# Designing an antibody Fv against an anti-sigma factor antagonist

The target is an anti-sigma factor antagonist from Ectothiorhodospiraceae.

Target sequence: MQVNEETIDGVLVVSPAGRLDSNTSPEFEAHLFQRMEEHPSLVIRFGDVDYISSAGLRVMLMTAKKVKQNGGRLVLCEIGDPIREVFEISGFLTILEVCDDPRGAVERVNA

Starting Fv, numbered sequentially along each chain: VH: QITLKESGPTLVKPTQTLTLTCTFSGFSLSERGIAVSWIRQPPGKALEWLASIYWSDKKRYNPSLKSRLTVTKDTSKNQVVLTMTNMDPVDTATYYCARIEFLVIDYWGQGTLVTVSS VL: DIQMTQSPSSLSTSVGDRVTITCRASQDIVGYLAWYQQKPGKAPKLLIYDADNLQSGVASRFSGSGSGTDFTFTISSLQPEDVATYFCQQSFKVPFTFGQGTKLEIK

A model of the two together, with the target as the first chain:
């Protein structure tokens, strides 16, 4: 799975591409946890993510827990309709903060 | 070890209200991402999802049965309760409770047969 | 509602044979599909989740594949203890729905 990064107004913005499934989720989780050592908050862009499995949902839960432990803020953005449906059905929108675009997400992290 | 067990009446008369209790162990409904579902199986027929209740207290109901169903939880007792009103002979089925972890039904109770007849 | 249609409805084959069961969704469910085994008088047992992931403690002869609307469940080498009804279930949209089942028997 390809993961791109950028910094916007001091906030780390991570852009995974493709599938967050049982094959890719361990690598993605390891990447996020390593980056959170120096970045207590982060934004994740889902614009290029076309699938999220139960394994991927678990990574999002673990990331949200870790960010909260670090005193930071996690905001997701650019979530396509199929993935938004999964977040709604699973109840994850009660714990995941979501915006439309990365600028809004960065503003929320910095508020 | 994760277990779930259904309890309640096995014989109900038409028009009566059915109340079933799911008692579970090995997990808590306070854990994020966890839900408990009710599913039934009429004799010789496909499984039918009835309702789910989530750790967040979010409730979801099968739209075709929503007016007849209520699901509640008591997290401190590890119990979920299903109430189904206006029972009819077509509601005769084995009723299961099951755990959902995220999007996956991974553990089922043994089920309880509920017969609806006069 | 998303209807789940399994094929075949029943299957009789020999120990050691490869078994294939298909499940078709009436609309795109991406990959949010599970496979269950149910023996007579018993609760269902989860075998495969998220279309292609083997549940912990389940024998490696069981596998699943597919995405979108077409899904396949495979037993690579049928064993006597695999006599059961198998069914699929989608978890993409409410109401969650199940296939009608495939009854597997040994000749």
């Amino acid at each position: 799975m390809q993961v791109n990064e950028e910094t916007i107004d001091g906030v780390l913005v991570v852009s995974p591409a493709g599938r967050l499934d049982s094959n890719t989720s361990p690598e993605f989780e390891a990447h996020l946890f390593q980056r959170m050592e120096e970045h207590p908050s982060l934004v994740i862009r889902f614009g290029d993510v076309d699938y999220i499995s139960s394994a991927g949902l678990r990574v999002m839960l673990m990331t949200a827990k870790k960010v909260k432990q670090n005193g930071g803020r996690l905001v997701l953005c650019e979530i396509g309709d199929p993935i938004r449906e999964v977040f709604e059905i699973s109840g994850f929108l009660t714990i995941l903060e979501v915006c439309d675009d990365p600028r809004g997400a960065v503003e929320r992290v910095n508020a | 070890q994760i277990t779930l067990k259904e309890s309640g009446p096995t014989l109900v008369k038409p028009t009566q209200t059915l109340t079933l209790t799911c008692t579970f162990s090995g997990f808590s409904l306070s854990e994020r991402g966890i839900a408990v579902s009710w599913i039934r199986q009429p004799p010789g027929k496909a499984l039918e999802w009835l309702a789910s209740i989530y750790w967040s207290d979010k409730k979801r109901y099968n739209p075709s049965l929503k007016s007849r169903l209520t699901v509640t939880k008591d997290t401190s007792k590890n119990q979920v309760v299903l109430t189904m009103t206006n029972m009819d002979p077509v509601d005769t089925a084995t009723y299961y409770c099951a755990r959902i972890e995220f999007l996956v039904i991974d553990y089922w109770g043994q089920g309880t047969l509920v017969t609806v007849s006069s | 509602d998303i209807q789940m249609t399994q094929s075949p409805s029943s299957l009789s084959t020999s120990v050691g044979d490869r078994v294939t069961i298909t499940c078709r969704a009436s609309q795109d469910i991406v990959g949010y599909l599970a496979w269950y085994q149910q023996k007579p008088g018993k609760a269902p047992k989860l075998l495969i989740y998220d279309a292609d992931n083997l549940q912990s403690g389940v024998a490696s002869r069981f596998s699943g594949s597919g995405s979108g609307t077409d899904f396949t469940f495979t037993i690579s080498s049928l064993q006597p203890e695999d006599v059961a009804t198998y069914f699929c279930q989608q978890s993409f949209k409410v109401p969650f729905t199940f296939g009608q089942g495939t009854k597997l028997e040994i000749k």

The structures here are modeled, so every effect on binding is a prediction and not a measurement.

## CDR-L3 near the target's Glu85

My prediction is that L:F92R strengthens binding by a wide margin. (H: and L: mark the binder's heavy and light chains; unprefixed residues are the target's.) L:Phe92 rests against Pro82, Glu85 and Val86 on a target helix. Arginine trades that packing for a salt bridge with Glu85, and a positive charge probably suits this acidic neighbor better than an aromatic ring does. Elsewhere, H:Leu103 picks up Ile89 and L:Tyr32 loses its packing against Ile52. This mutant becomes the best design so far.

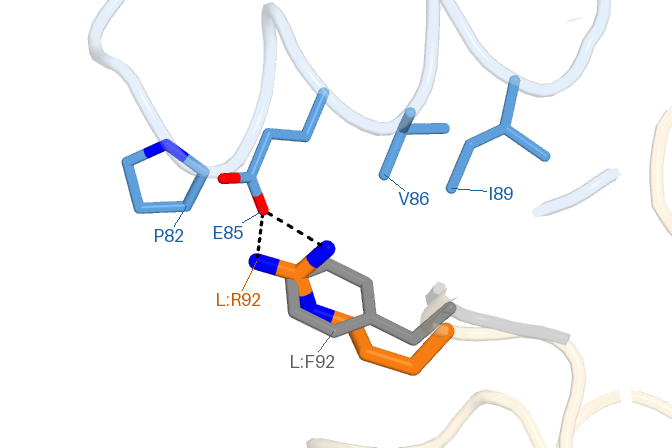
L:F92R, with the old side chain in gray, the new one in orange, and the target's Pro82, Glu85, Val86 and Ile89 in blue. Dashes in these pictures mark polar contacts in a single prediction; the description keeps to bonds found in a majority of the models.

## The heavy-chain loops and their light-chain neighbors

If the binder is given H:Y54T and H:W55V, it is expected to bind about as well as before. In CDR-H2, H:Tyr54 hydrogen-bonds to the Ile89 backbone, and H:Trp55 lies against Gly91 and Ile95. Neither smaller replacement keeps a lasting contact, although L:Val94 now meets Ile89. The two aromatics seem to contribute less than their contacts suggest, or their loss is offset. Neither swap is kept.

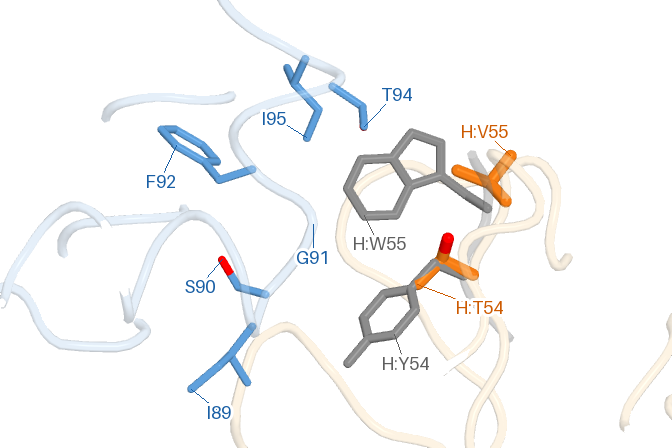
H:Y54T and H:W55V beside the target's Ile89, Gly91 and Ile95.

H:E101S vs. the best design so far: predicted to be equivalent. H:Glu101 in CDR-H3 forms a salt bridge with Arg58, which serine only grazes, and L:Tyr32 regains its packing against Ile52. This ion pair may barely repay the cost of stripping water from its charges. Glutamate stays.

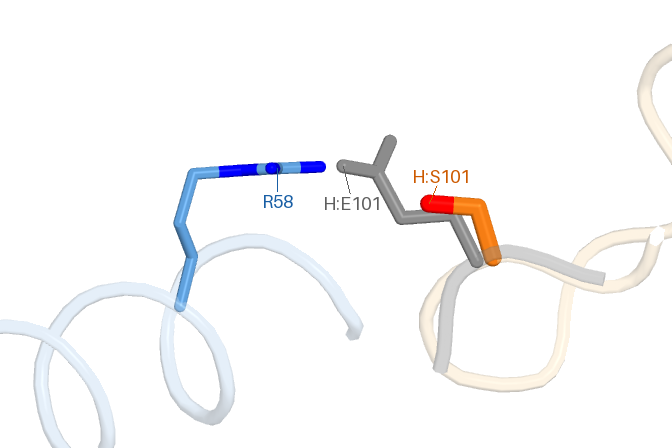
H:E101S next to the target's Arg58.

My prediction is that H:R60Y with L:K93I weakens binding. Tyrosine keeps the hydrogen bond from H:Arg60 to the Glu88 backbone and adds both a backbone hydrogen bond and packing at Ile89. L:Lys93 brushes Glu85 and Ile89, whereas isoleucine brushes only Ile89. L:Tyr32 gains packing against Ile52, but H:Leu103 loses Leu57. The contacts don't readily explain the drop; removing positive charges near Glu85 and Glu88 is one possible cause. The pair is dropped.

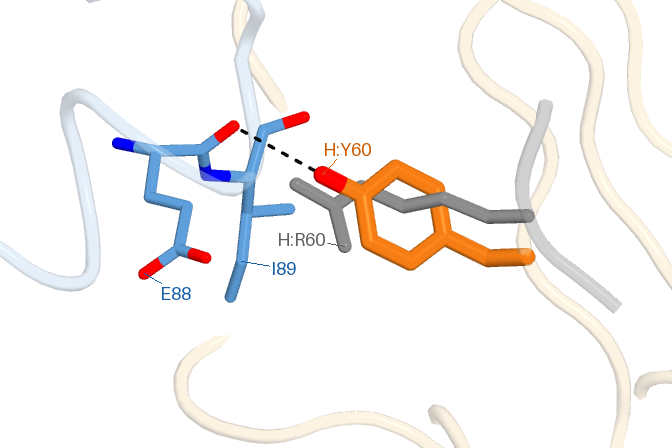
H:R60Y with the target's Glu88 and Ile89.

Given H:L103I, the binder is expected to bind no differently. H:Leu103 nestles against Leu57, Ile89 and Ser90, while isoleucine, branched closer to the backbone, leans on Val86. One patch of hydrophobic contact apparently substitutes for another. Leucine is retained.

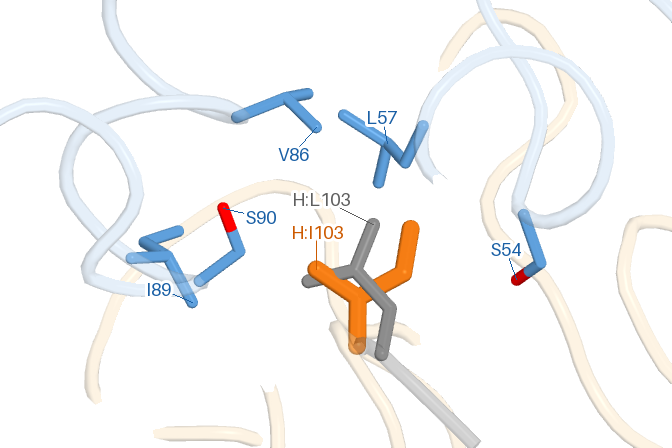
H:L103I among the target's Leu57, Val86, Ile89 and Ser90.

L:K93M vs. the best design so far: weaker in the prediction. Both side chains only skim Glu85 and Ile89, and the visible loss is the contact between H:Leu103 and Ser90. Methionine is close to lysine in size but uncharged, so I suspect lysine helps through attraction to the nearby glutamates, which needs no close contact. That would also fit the mutant containing L:K93I. Lysine stays.

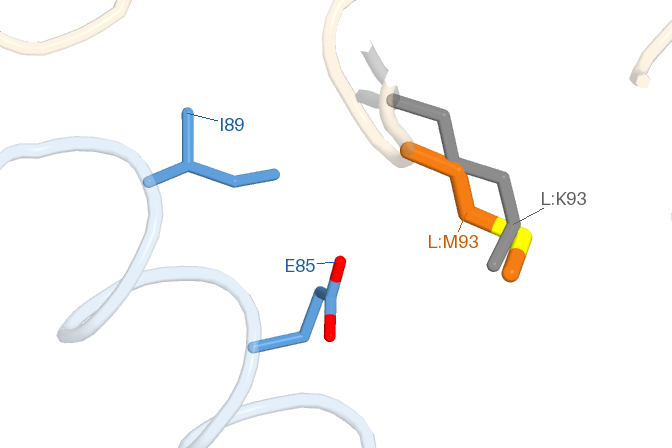
L:K93M near the target's Glu85 and Ile89.

I expect H:R32Y to leave binding essentially unchanged. H:Arg32 in CDR-H1 lies against Leu61 and Ile95, with its charge close to the similarly charged Lys68. Tyrosine removes that pairing, keeps the packing and reaches Lys65, but H:Trp55 loses Ile95. The gains and the loss may cancel, and the swap is not kept.

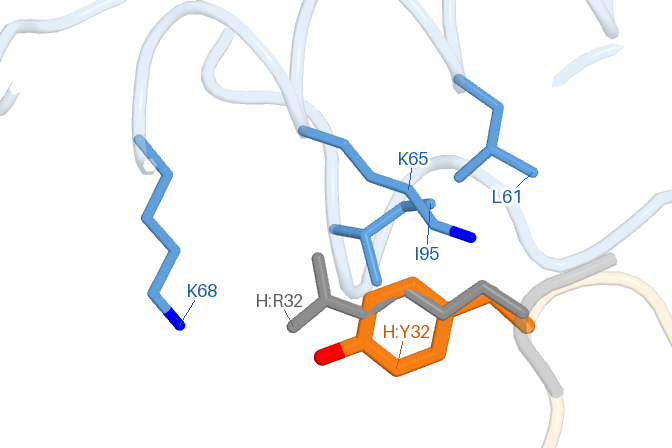
H:R32Y with the target's Leu61, Lys65, Lys68 and Ile95.

## CDR-H3 and the light chain around Leu57 and Ile89

If the binder is given H:L103K and L:Y32V, it is predicted to bind far worse. Beforehand, H:Leu103 sits against Leu57, Ile89 and Ser90, while L:Tyr32 in CDR-L1 contacts Tyr51 and Val86 and hydrogen-bonds to the Ile52 backbone. The mutant cannot be placed reliably on the target, so there are no new contacts to read. Burying a lysine among hydrophobic side chains is a plausible cause, but the swaps are not separated. Both are discarded.

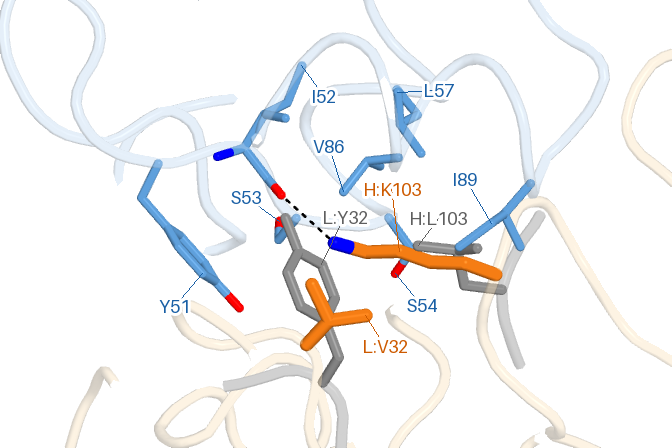
H:L103K and L:Y32V with the target's Tyr51, Ile52, Leu57, Val86 and Ile89.

H:F102D plus L:F96M vs. the best design so far: predicted to be much weaker. H:Phe102 spans Leu57, Arg58, Leu61 and Phe92, and L:Phe96 in CDR-L3 touches Ile89. Again, no trustworthy bound arrangement emerges. Aspartate would seem a poor match for this largely nonpolar surface, even with Arg58 nearby, although losing the light-chain ring may also matter. Both phenylalanines stay.

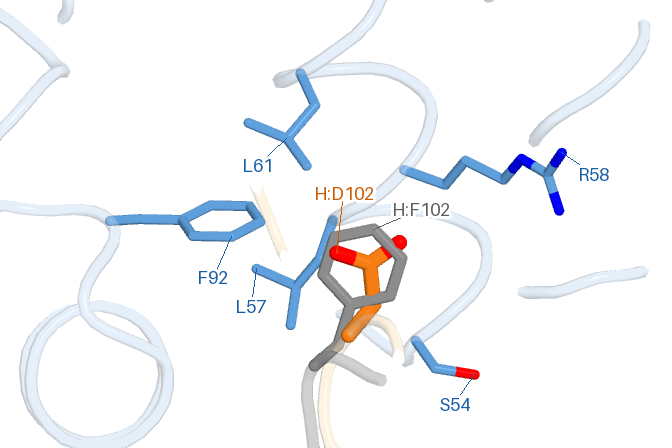
H:F102D facing the target's Leu57, Arg58, Leu61 and Phe92.

## The surface around Ile89, Gly91 and Ile95

My prediction is that H:Y54D with H:W55F strengthens binding. Aspartate gives up the tyrosine's hydrogen bond to the Ile89 backbone and only grazes Gly91. Phenylalanine covers Gly91 and Ile95 as tryptophan does, while H:Leu103 loses Leu57. These contacts don't account for the gain. Unlike the earlier threonine and valine pair, this one keeps a ring against the target, but either swap could be responsible. Both join the best design so far.

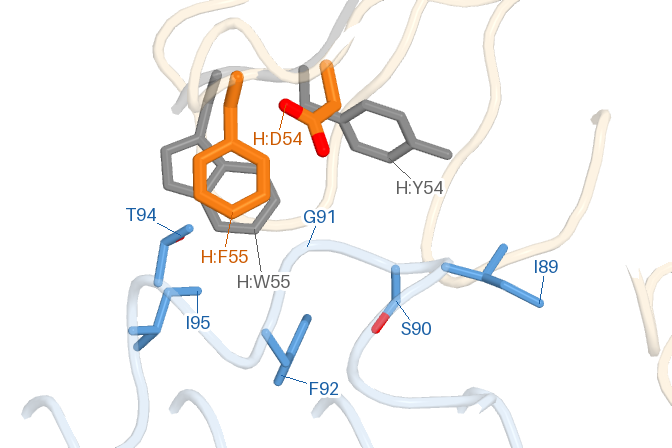
H:Y54D and H:W55F beside the target's Ile89, Gly91 and Ile95.

With H:R32P and L:V94L, the binder is predicted to bind better. Proline keeps the arginine's contacts with Leu61 and Ile95 without putting a positive charge near Lys68. In CDR-L3, the longer leucine turns a glancing contact with Ile89 into proper packing, and H:Leu103 recovers Leu57. Charge relief may not be the whole story, since H:R32Y offers it too without a net gain; better packing or a stiffer CDR-H1 could contribute. Both swaps are carried forward.

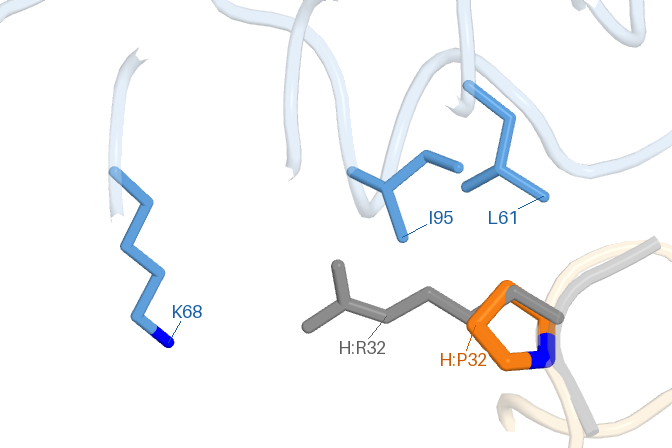
H:R32P near the target's Leu61, Lys68 and Ile95.

## CDR-L1 at Tyr51, with CDR-H3 and CDR-H1

H:E101S plus L:Y32A vs. the best design so far: predicted to be stronger. Neither glutamate nor serine at H:101 holds a stable target contact here. L:Tyr32 lies against Tyr51, Ile52 and Val86 and hydrogen-bonds to the Ile52 backbone, whereas alanine uses its own backbone to hydrogen-bond to Tyr51.

H:Phe102 gains Ser54, but H:Arg60 loses its bond to the Ile89 backbone, and L:Asp50 loses contact with Ser53 and its bond to the Ser54 backbone. The gain is hard to read from contacts; perhaps removing the ring lets the loops settle differently. H:E101S alone is neutral in an earlier background, which points toward the alanine without proving it. Both swaps are kept.

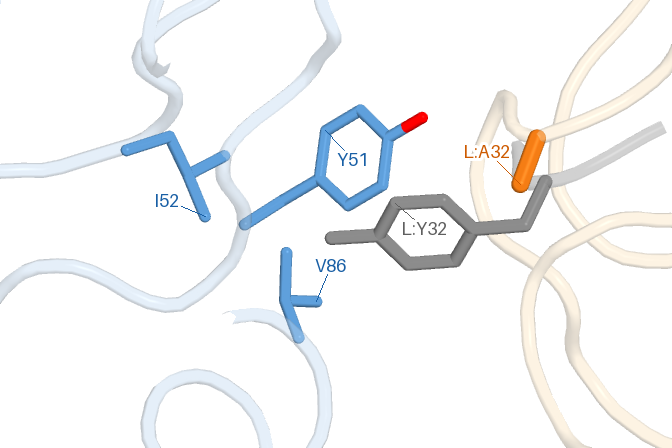
L:Y32A with the target's Tyr51, Ile52 and Val86.

My prediction is that H:P32M with L:A32Y weakens binding. Methionine reaches Leu61 and Ile95, where proline now touches only Leu61. The restored tyrosine replaces alanine's bond to Tyr51 with its former contacts at Tyr51, Ile52 and Val86, and L:Asp50 regains Ser53 and the Ser54 backbone. More contact therefore need not mean better predicted binding. The result fits a preference for proline, alanine or both, and both stay.

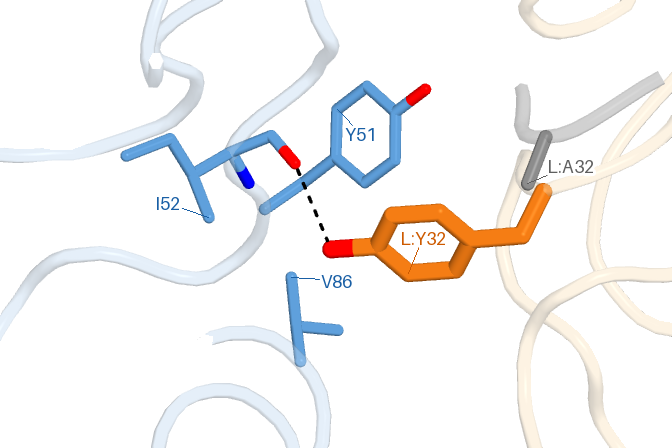
L:A32Y with the target's Tyr51, Ile52 and Val86.

If the binder is given H:G33L, it is expected to bind much the same. H:Gly33 in CDR-H1 hardly reaches Phe92, while leucine fits against Leu57, Ser90 and Phe92. L:Asp50 regains its bond to the Ser54 backbone, but H:Phe102 loses Phe92. The leucine may just be taking over surface that CDR-H3 already covers. Glycine is retained.

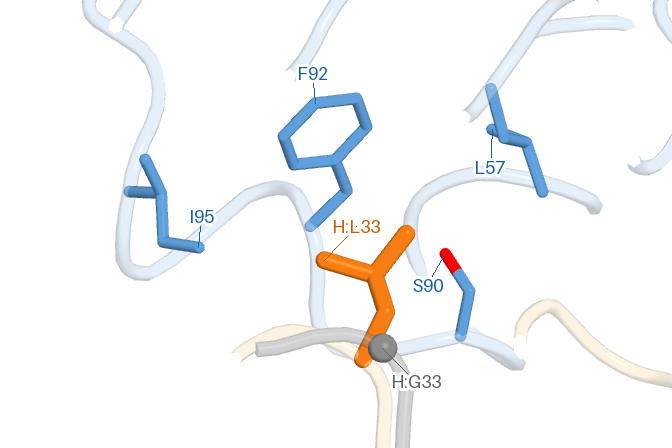
H:G33L among the target's Leu57, Ser90, Phe92 and Ile95.

## The polar edges at Asn23, Glu88 and Ser54

L:I29L plus L:D52E vs. the best design so far: equivalent, as modeled. Either side chain at L:29 only skims Tyr51. In CDR-L2, L:Asp52 is at the limit of reach of Ser22 and Asn23, and the longer glutamate hydrogen-bonds to Asn23. Such a bond probably competes with water and earns little. Neither swap is kept.

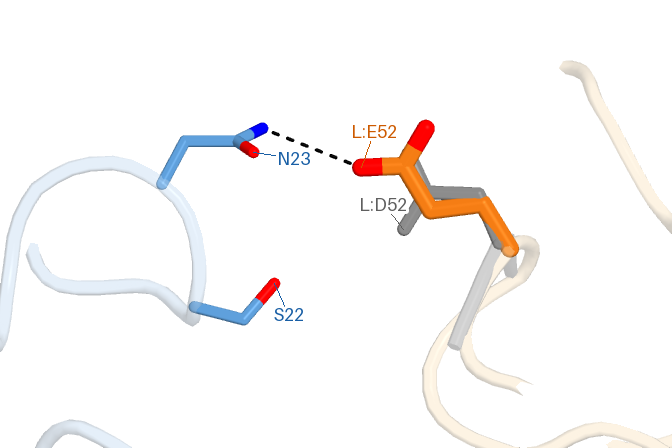
L:D52E near the target's Ser22 and Asn23.

I expect H:R60H with L:V30S to leave binding about where it is. H:Arg60 bonds to the Glu88 backbone and rests on Ile89, while histidine only brushes them. In CDR-L1, serine keeps the valine's contact with Tyr51 but not Arg19. H:Phe102 gains a hydrogen bond from its backbone to Ser54 and L:Phe96 meets Ile89, while L:Asp50 loses its Ser54 bond and L:Lys93 its packing against Glu85. These shifts appear to balance, and the pair is left out.

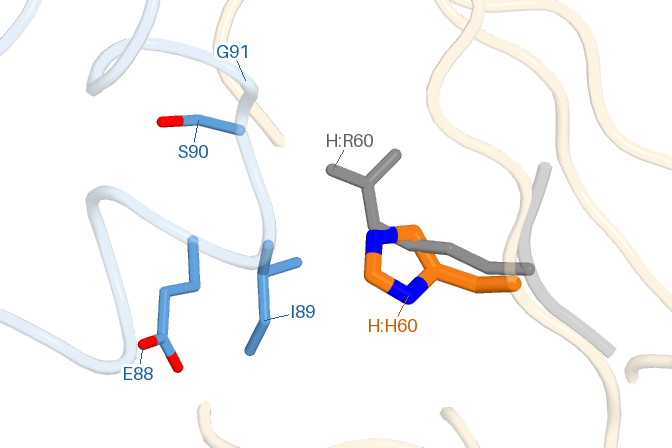
H:R60H beside the target's Glu88, Ile89, Ser90 and Gly91.

Given H:P32V and L:D50Y, the binder is predicted to bind far worse. Valine keeps the proline's contact with Leu61 and adds Phe92. In CDR-L2, tyrosine replaces the aspartate's hydrogen bond to Ser54 with packing against Tyr51, Ser53 and Ser54. H:Lys58 gains a salt bridge with Glu88, but L:Arg92 loses its bridge to Glu85, L:Ala32 its bond to Tyr51, and H:Phe55 its contact with Ile95. Such scattered losses suggest that the whole Fv shifts, possibly to accommodate the ring, although neither swap is tested alone. Both are discarded.

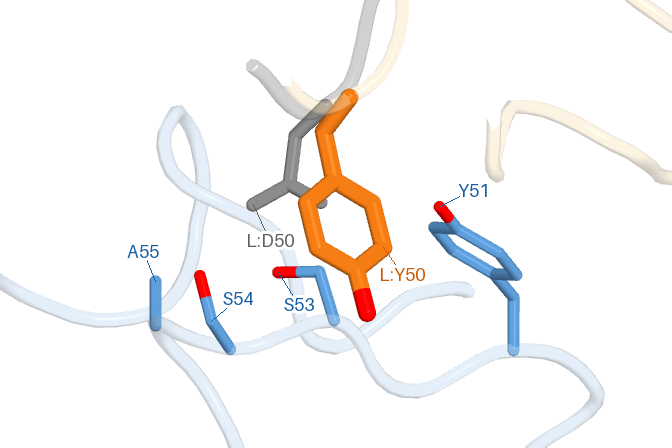
L:D50Y against the target's Tyr51, Ser53, Ser54 and Ala55.

## The whole interface

The best design overall carries H:R32P, H:Y54D, H:W55F, H:E101S, L:Y32A, L:F92R and L:V94L. It is predicted to bind far better than the start, and its interface is modeled with confidence.

Final Fv: VH: QITLKESGPTLVKPTQTLTLTCTFSGFSLSEPGIAVSWIRQPPGKALEWLASIDFSDKKRYNPSLKSRLTVTKDTSKNQVVLTMTNMDPVDTATYYCARISFLVIDYWGQGTLVTVSS VL: DIQMTQSPSSLSTSVGDRVTITCRASQDIVGALAWYQQKPGKAPKLLIYDADNLQSGVASRFSGSGSGTDFTFTISSLQPEDVATYFCQQSRKLPFTFGQGTKLEIK

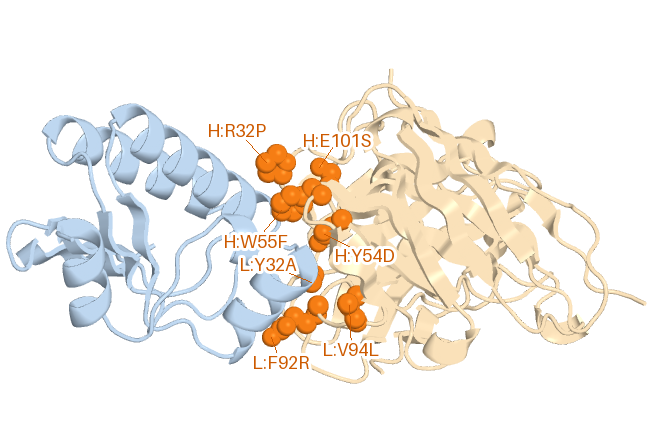
The final complex, with the target in pale blue, the binder in pale orange and the side chains that differ from the start as orange spheres.

The predictions favor a hydrophobic center, with H:Phe102 and an aliphatic residue at H:103 covering the surface around Leu57, Leu61, Ile89 and Phe92. Around it they favor H:Pro32 on Leu61, H:Phe55 on Gly91 and Ile95, L:Leu94 on Ile89 and a small L:Ala32 beside Tyr51, though each of those four arrives with a second swap.

The clearest single preference is arginine at L:92, paired with Glu85, and keeping the neighboring L:Lys93 is favored too. At the polar edge, the modeled interface uses short side chains: L:Asp50 bonds to Ser54, L:Asn53 to Ser22 and the framework's L:Ser67 to Arg19.

The predictions argue against charge at H:102 or H:103 and a bulky ring at L:50, with the caveat that these warnings also come from paired swaps. They give little reason to add contacts for their own sake, since extra packing or an extra hydrogen bond often brings no predicted gain.